User: My target is an archaeal DUF655 domain-containing protein: MEDNAWVIEYLSAGRADAIRKEPVVQLLGTRFFTLLEATVNPSATIVLGQNVYVGKEGRKEIAHIKGRIGYSDLTNGAREFLPTMIKKAVGEREMDFVNFINHAKPISIRVHTLDLLPGIGKKNMEAILKEREVKPFESIADLHKRVPSLADPTGIFVQRVLSELEGKEKYYLFTKPPFQPRFGSMR

The starting design is a 76-residue minibinder: HPGETPPQESNRIFRKMVRLLLNLESAAKDNRNKAKDANEAGKPQAVIDFFERLARIFAAGATLVGDIFKILEVFN

The predicted pose of the binder on its target:
């Protein structure tokens, strides 16, 4: 699922309300922006913004993945840090987001994927579709150059990811929906 | 910020340093793109050199901030 994550919070004395006073981190997954809480290996040095491996084997900094958490489980500091780290992800994975624009299709008869992006109205959507028909967009800079009414395409992606993490969206464009336990979902 | 514990204050400062680092890297990239656009548009070499110089200044700033961050990390 997630192989790497950035550290967005480090509670070196543990959570204030925890019975065990063990250090914990809150993490933002690099692929799907999954929010995780984890414990750290005693010998690890933890730095905010650090990329850490969170896969199944060979974790150097992370001892135990406690589980996926929600936006409301984050500290205020972590919530304030999210836009910065999501912007970093968009910059590092620029072509993933550009290709999303190049390949966006209707989700249903009534809903186009591009309509779901903040600040994308009919005129912007038509301009995007027209320009990508001429030639696929090559970068975020190219998207802005060819569709000048999109003043801040990076900001659009950041705001959409944030809205999905906050639980405000029906469709998951860049994130994964919350996992439900197999047996817990029976009613 | 009133009511912050020392670890919470330290985390806030480090977050601001990360934000500054990323902003400097973005500014360097933006100016490299402007230099590329100027070159493709046939602008005078002085215009291209201006944007390239700004890109190098911002990249050097990012390196400096990154180096300071590593020094602080060692002392934690």

How does it sit on the target?

Advisor: Mostly along its first helix. Binder residues Asn11 and Arg15 meet a target strand around Glu9, while Val18, Arg19, Leu22, Lys29 and Asp37 run along the target's helices. From the second helix, Phe69 and Glu73 reach target Val47. All structures and binding effects here are computed, not measured.

User: Binder Glu73 rests against target Val47. Is binding enhanced by aspartate in place of Glu73?

Advisor: No, predicted binding is greatly diminished, and no reliable pose emerges. The shorter side chain may fail to reach Val47.

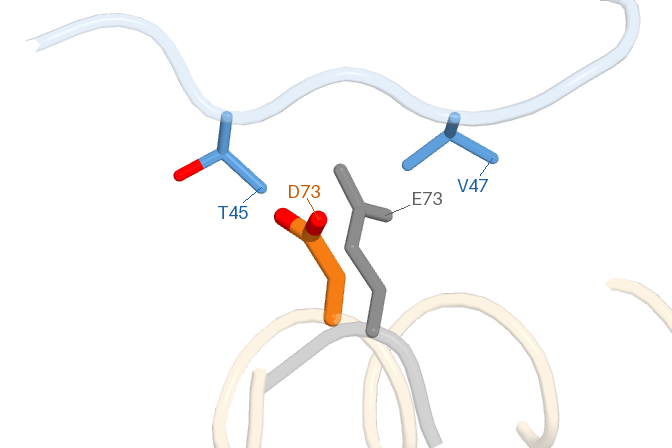
Aspartate (orange) in place of Glu73 (gray) is overlaid on the earlier pose, with target Thr45 and Val47 in blue. Throughout, dashed lines are the polar contacts of just the one model drawn; the description keeps to bonds found in a majority of the models.

User: Should phenylalanine in place of that same Glu73 be avoided?

Advisor: In this design, yes: predicted binding drops. The binder's placement is uncertain, so contacts cannot say why.

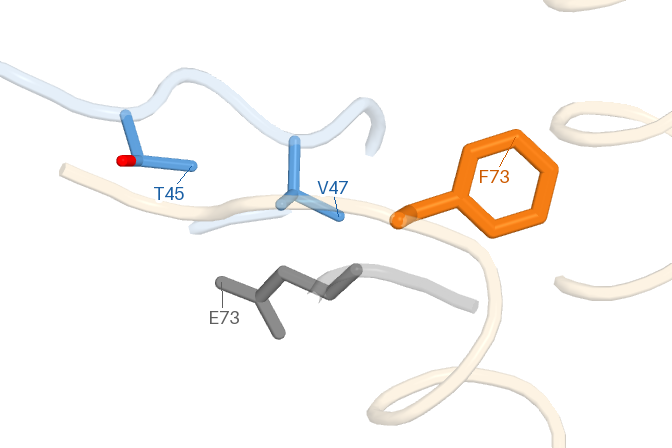
Phenylalanine in place of Glu73, overlaid near target Thr45 and Val47.

User: Binder Arg15 forms a salt bridge with target Glu9, hydrogen-bonds to the backbone of Ile8 and Gly77, and lies against Leu48, Gly77 and Phe81. Does glutamate in its place strengthen or weaken the complex?

Advisor: It weakens the modelled complex severely, leaving no dependable pose. A negative charge probably repels Glu9, and glutamate cannot donate those hydrogen bonds.

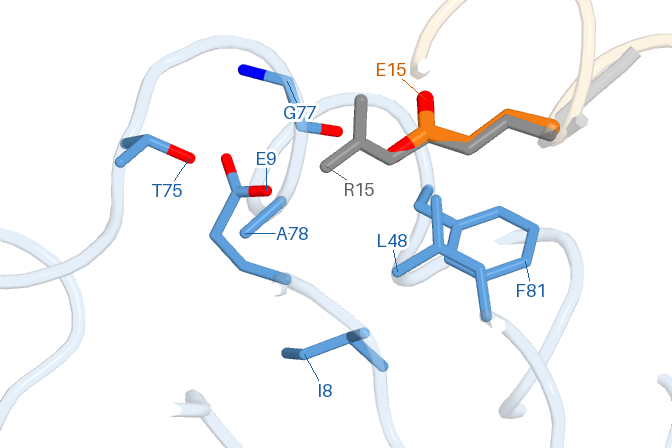
Glutamate in place of Arg15, overlaid near target Ile8, Glu9 and Gly77.

User: Is binding enhanced by lysine in place of Arg15, facing those same partners?

Advisor: No, it is predicted to fall sharply, with no trustworthy pose. Charge alone seems insufficient: arginine's broad tip can bond to several partners in a way lysine's single amino group probably cannot match.

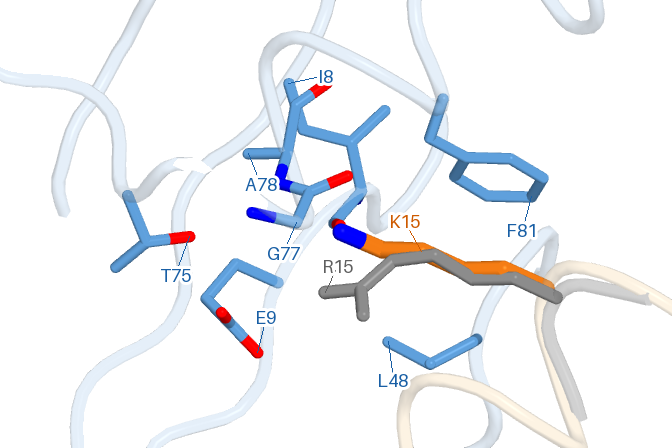
Lysine in place of Arg15, overlaid near target Ile8, Glu9 and Gly77.

User: Binder Lys29 makes a salt bridge with target Glu94. Should arginine in its place be avoided?

Advisor: Yes, computed binding drops, and the pose is doubtful. The charge is retained, so the bulkier tip may fit less well.

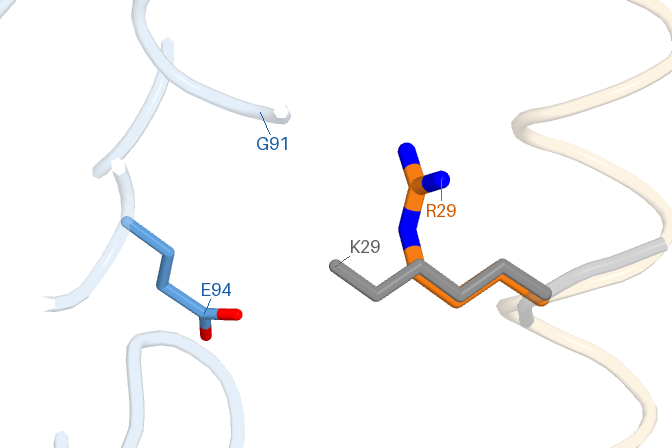
Arginine in place of Lys29, with target Gly91 and Glu94.

User: Binder Arg19 touches and hydrogen-bonds to target Thr84. Does asparagine in its place strengthen or weaken the complex?

Advisor: Neither, by prediction. Asparagine keeps both interactions, suggesting that a small polar group suffices, and binder Phe14 now meets target Val47. The starting design remains the best so far.

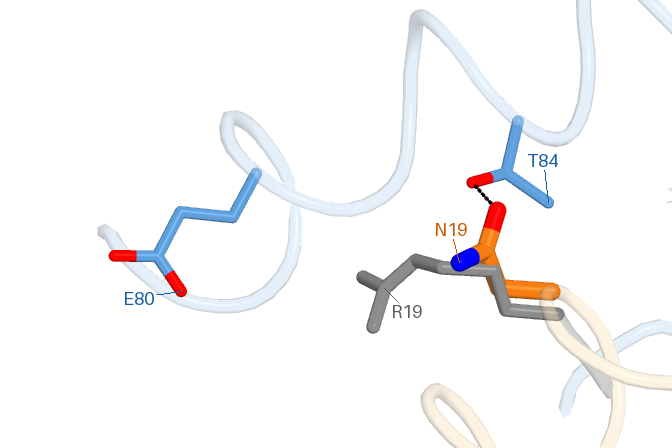
Asparagine in place of Arg19, with target Glu80 and Thr84.

User: Binder Pro7 only grazes target Ser12. Is binding enhanced by glutamine in its place?

Advisor: Yes, predicted binding is enhanced. Gln7 lies against target Tyr10 and Ser12, and binder Phe14 gains contact with target Val47. The longer, flexible side chain probably spans a gap that proline cannot. This swap is carried forward.

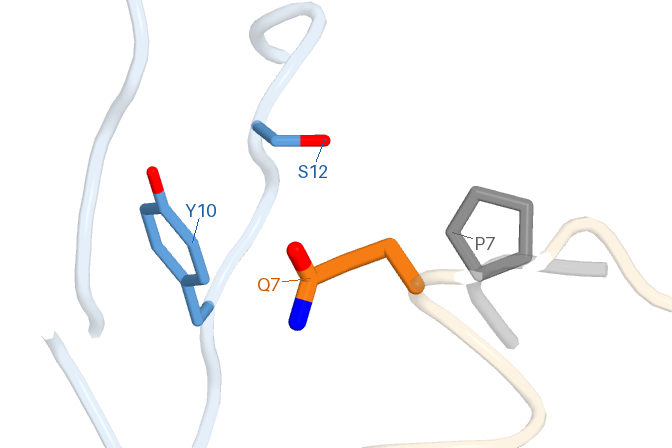
Glutamine in place of Pro7, with target Tyr10 and Ser12.

User: In that design, binder Arg19 simply leans on target Thr84. Should threonine in its place be avoided?

Advisor: Not necessarily; it is predicted to be neutral. Thr19 touches and hydrogen-bonds to Thr84. Binder Gln7 gains a hydrogen bond to target Ser12, while binder Leu22 loses contact with Thr84, so the changes may cancel. Arg19 stays.

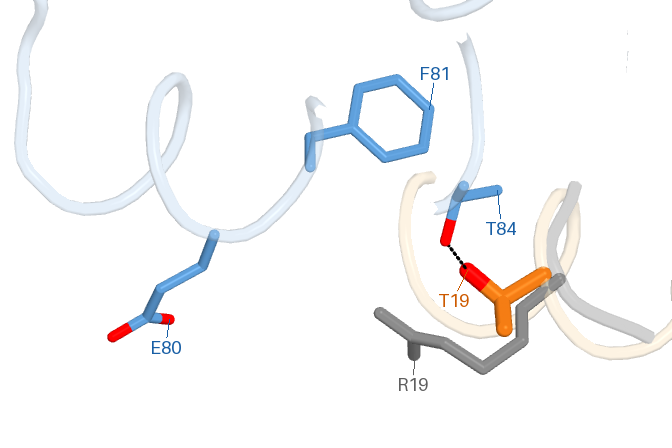
Threonine in place of Arg19, with target Glu80, Phe81 and Thr84.

User: With Gln7 present, binder Glu73 still contacts target Val47. Does phenylalanine in place of Glu73 strengthen or weaken this complex?

Advisor: It weakens it greatly in the prediction. There is no credible pose to explain the loss.

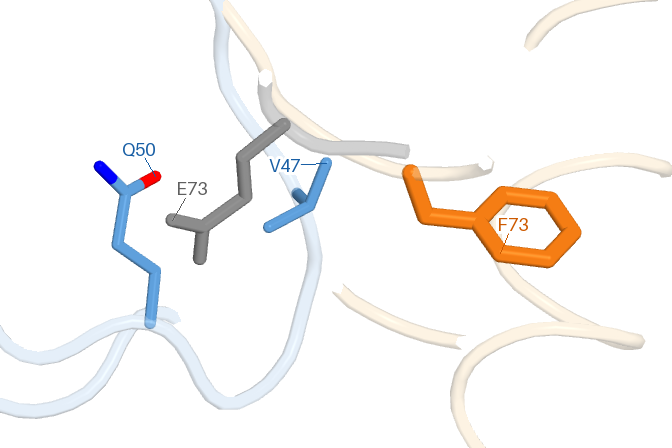
Phenylalanine in place of Glu73, overlaid near target Val47 and Gln50.

User: Binder Phe14 sits against target Val47. Is binding enhanced by tryptophan in its place?

Advisor: No, computed binding is essentially unaltered. Tryptophan meets the same valine, so the larger ring apparently adds nothing. The swap is not kept.

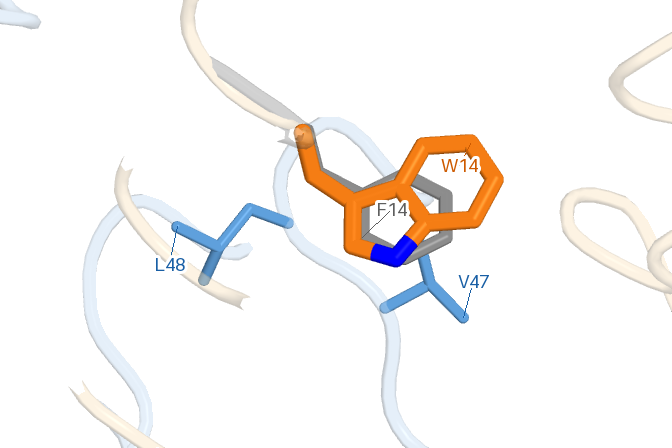
Tryptophan in place of Phe14, with target Val47 and Leu48.

User: Binder Val18 presses against target Phe81. Should serine in its place be avoided?

Advisor: Yes, predicted binding drops steeply, and the pose is unreliable. Small, polar serine probably covers the aromatic ring poorly.

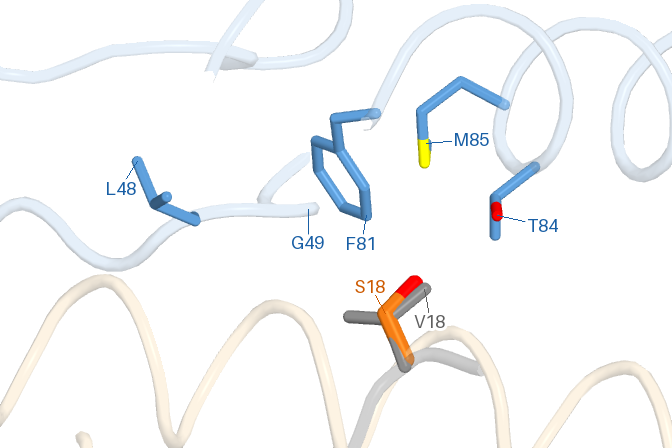
Serine in place of Val18, overlaid near target Leu48, Phe81 and Met85.

User: Binder Gln7 contacts target Tyr10 and Ser12. Does phenylalanine in its place strengthen or weaken the complex?

Advisor: It weakens the modelled complex greatly, with no secure placement. A rigid, nonpolar ring may suit this partly polar spot badly.

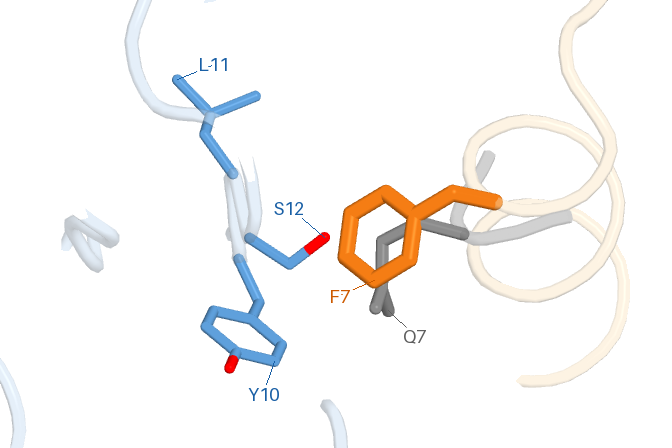
Phenylalanine in place of Gln7, with target Tyr10, Leu11 and Ser12.

User: Binder Asn11 hydrogen-bonds to target Glu9 and the Tyr10 backbone, and touches Leu48. Is binding enhanced by tyrosine in its place?

Advisor: No, it is expected to be much diminished, and no clear pose appears. Tyrosine is probably too large and cannot reproduce the short amide's hydrogen bonds.

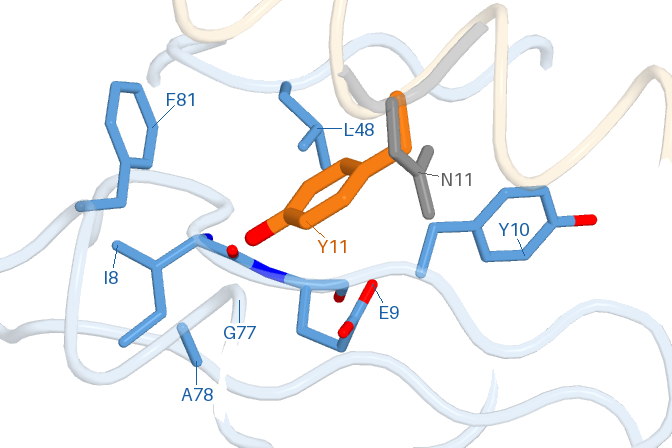
Tyrosine in place of Asn11, overlaid near target Glu9, Tyr10 and Leu48.

User: Binder Arg15 retains its network around target Glu9 in the best design so far. Should glutamate in its place be avoided here?

Advisor: Yes, predicted binding again plunges, without a dependable pose. Charge repulsion and lost backbone hydrogen bonds remain the likely causes.

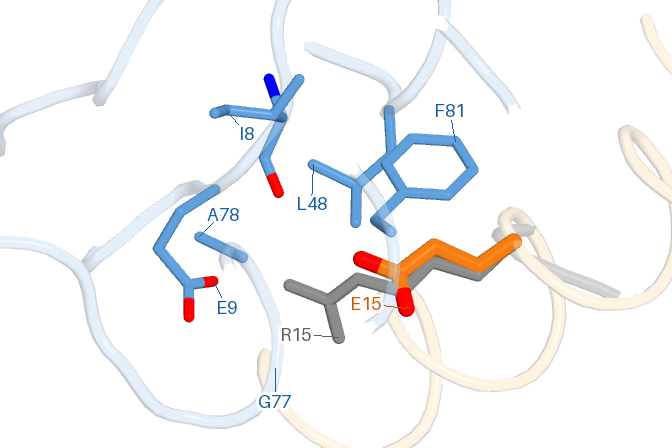
Glutamate in place of Arg15, overlaid near target Glu9, Gly77 and Phe81.

User: Binder Leu22 rests on target Thr84 and Lys88. Does valine in its place strengthen or weaken the complex?

Advisor: It strengthens the predicted complex. Val22 keeps both partners and adds target Lys87, while binder Asn33 reaches target Ala141 and binder Asn76 reaches target Val47. The compact side chain may let the helices settle closer. Val22 joins Gln7 in the best design so far.

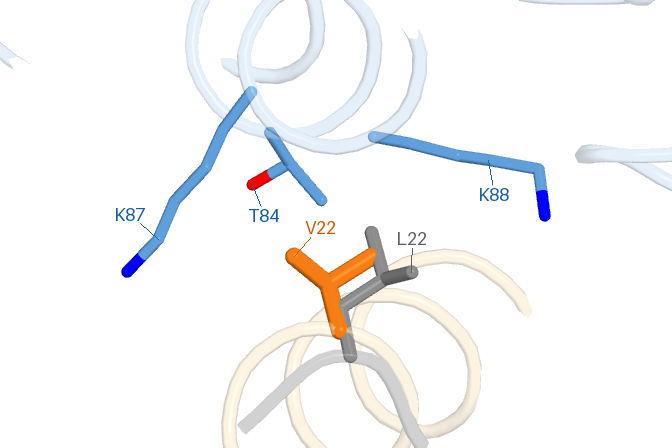
Valine in place of Leu22, with target Thr84, Lys87 and Lys88.

User: Binder Phe14 still touches target Val47. Is binding enhanced by glutamine in its place?

Advisor: Yes, computed binding is enhanced. Gln14 lies against target Leu48 and hydrogen-bonds to its backbone, although binder Asn76 leaves Val47. Neither aromatic side chain makes that bond, which may explain the gain. This swap is kept too.

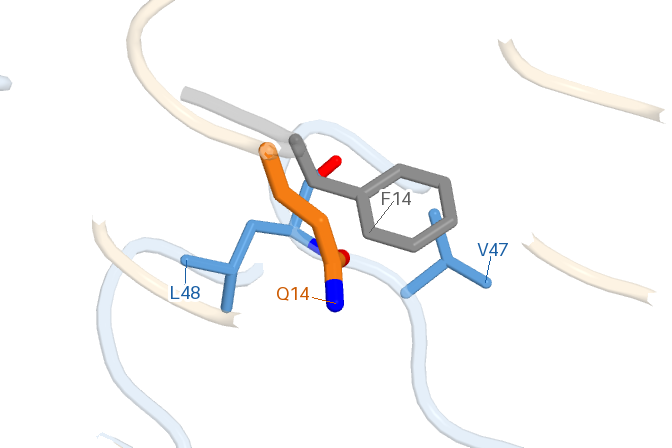
Glutamine in place of Phe14, with target Val47 and Leu48.

User: Binder Glu73 remains against target Val47. Should phenylalanine in its place be avoided in this round?

Advisor: No, here it boosts predicted binding and is kept. Phe73 only brushes target Thr45 and Val47, but binder Gln14 and Val74 both gain contact with Val47, so the benefit may be indirect. The same swap fares worse in two earlier rounds, which suggests it depends on Val22, Gln14 or both.

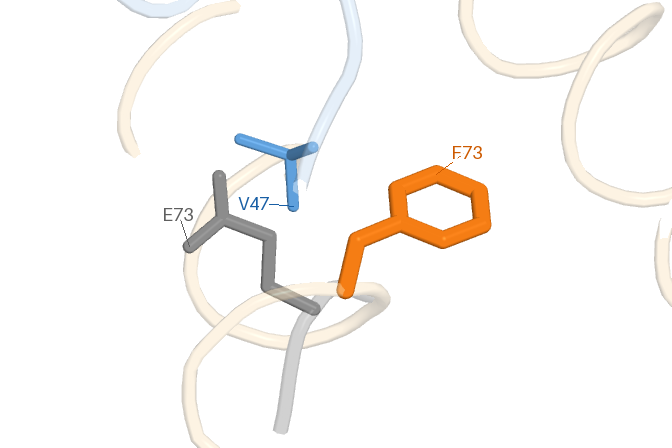
Phenylalanine in place of Glu73, with target Val47.

User: Which design ranks highest overall?

Advisor: The one carrying Gln7, Gln14, Val22 and Phe73. Its predicted binding is far better than the start's, and its interface is confidently modelled. The sequence is: HPGETPQQESNRIQRKMVRLLVNLESAAKDNRNKAKDANEAGKPQAVIDFFERLARIFAAGATLVGDIFKILFVFN

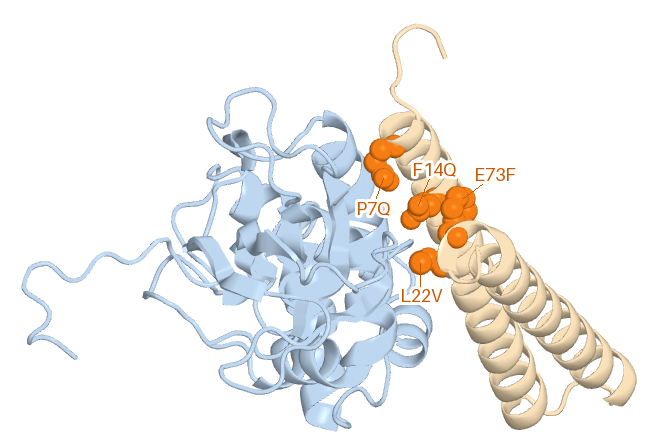
The final complex, with the target pale blue, the binder pale orange and side chains that differ from the start as orange spheres.

User: What does this target want from a binder?

Advisor: The predictions favor a helix with closely fitted polar groups: asparagine at binder position 11 and arginine at 15, bonding to target Glu9 and nearby backbone. Beside them, nonpolar valine at 18 covers target Phe81. Further along, lysine at 29 pairs with target Glu94. Binder Asp37 and Glu40 pair with target Lys145, though no swap tests them.

They also favor glutamine at 7, against target Tyr10 and Ser12, glutamine at 14, for the backbone of target Leu48, and compact valine at 22, against target Thr84, Lys87 and Lys88. Position 19 tolerates arginine, asparagine or threonine. The second helix covers target Val47 with Phe69 and Val74, while phenylalanine at 73 helps only in the design that already has Gln14 and Val22.

The predictions argue against aromatic rings at 7 or 11, a negative charge at 15 and serine at 18. Even swaps that preserve charge fare poorly, namely lysine at 15, arginine at 29 and aspartate at 73, so reach and shape appear to matter alongside charge.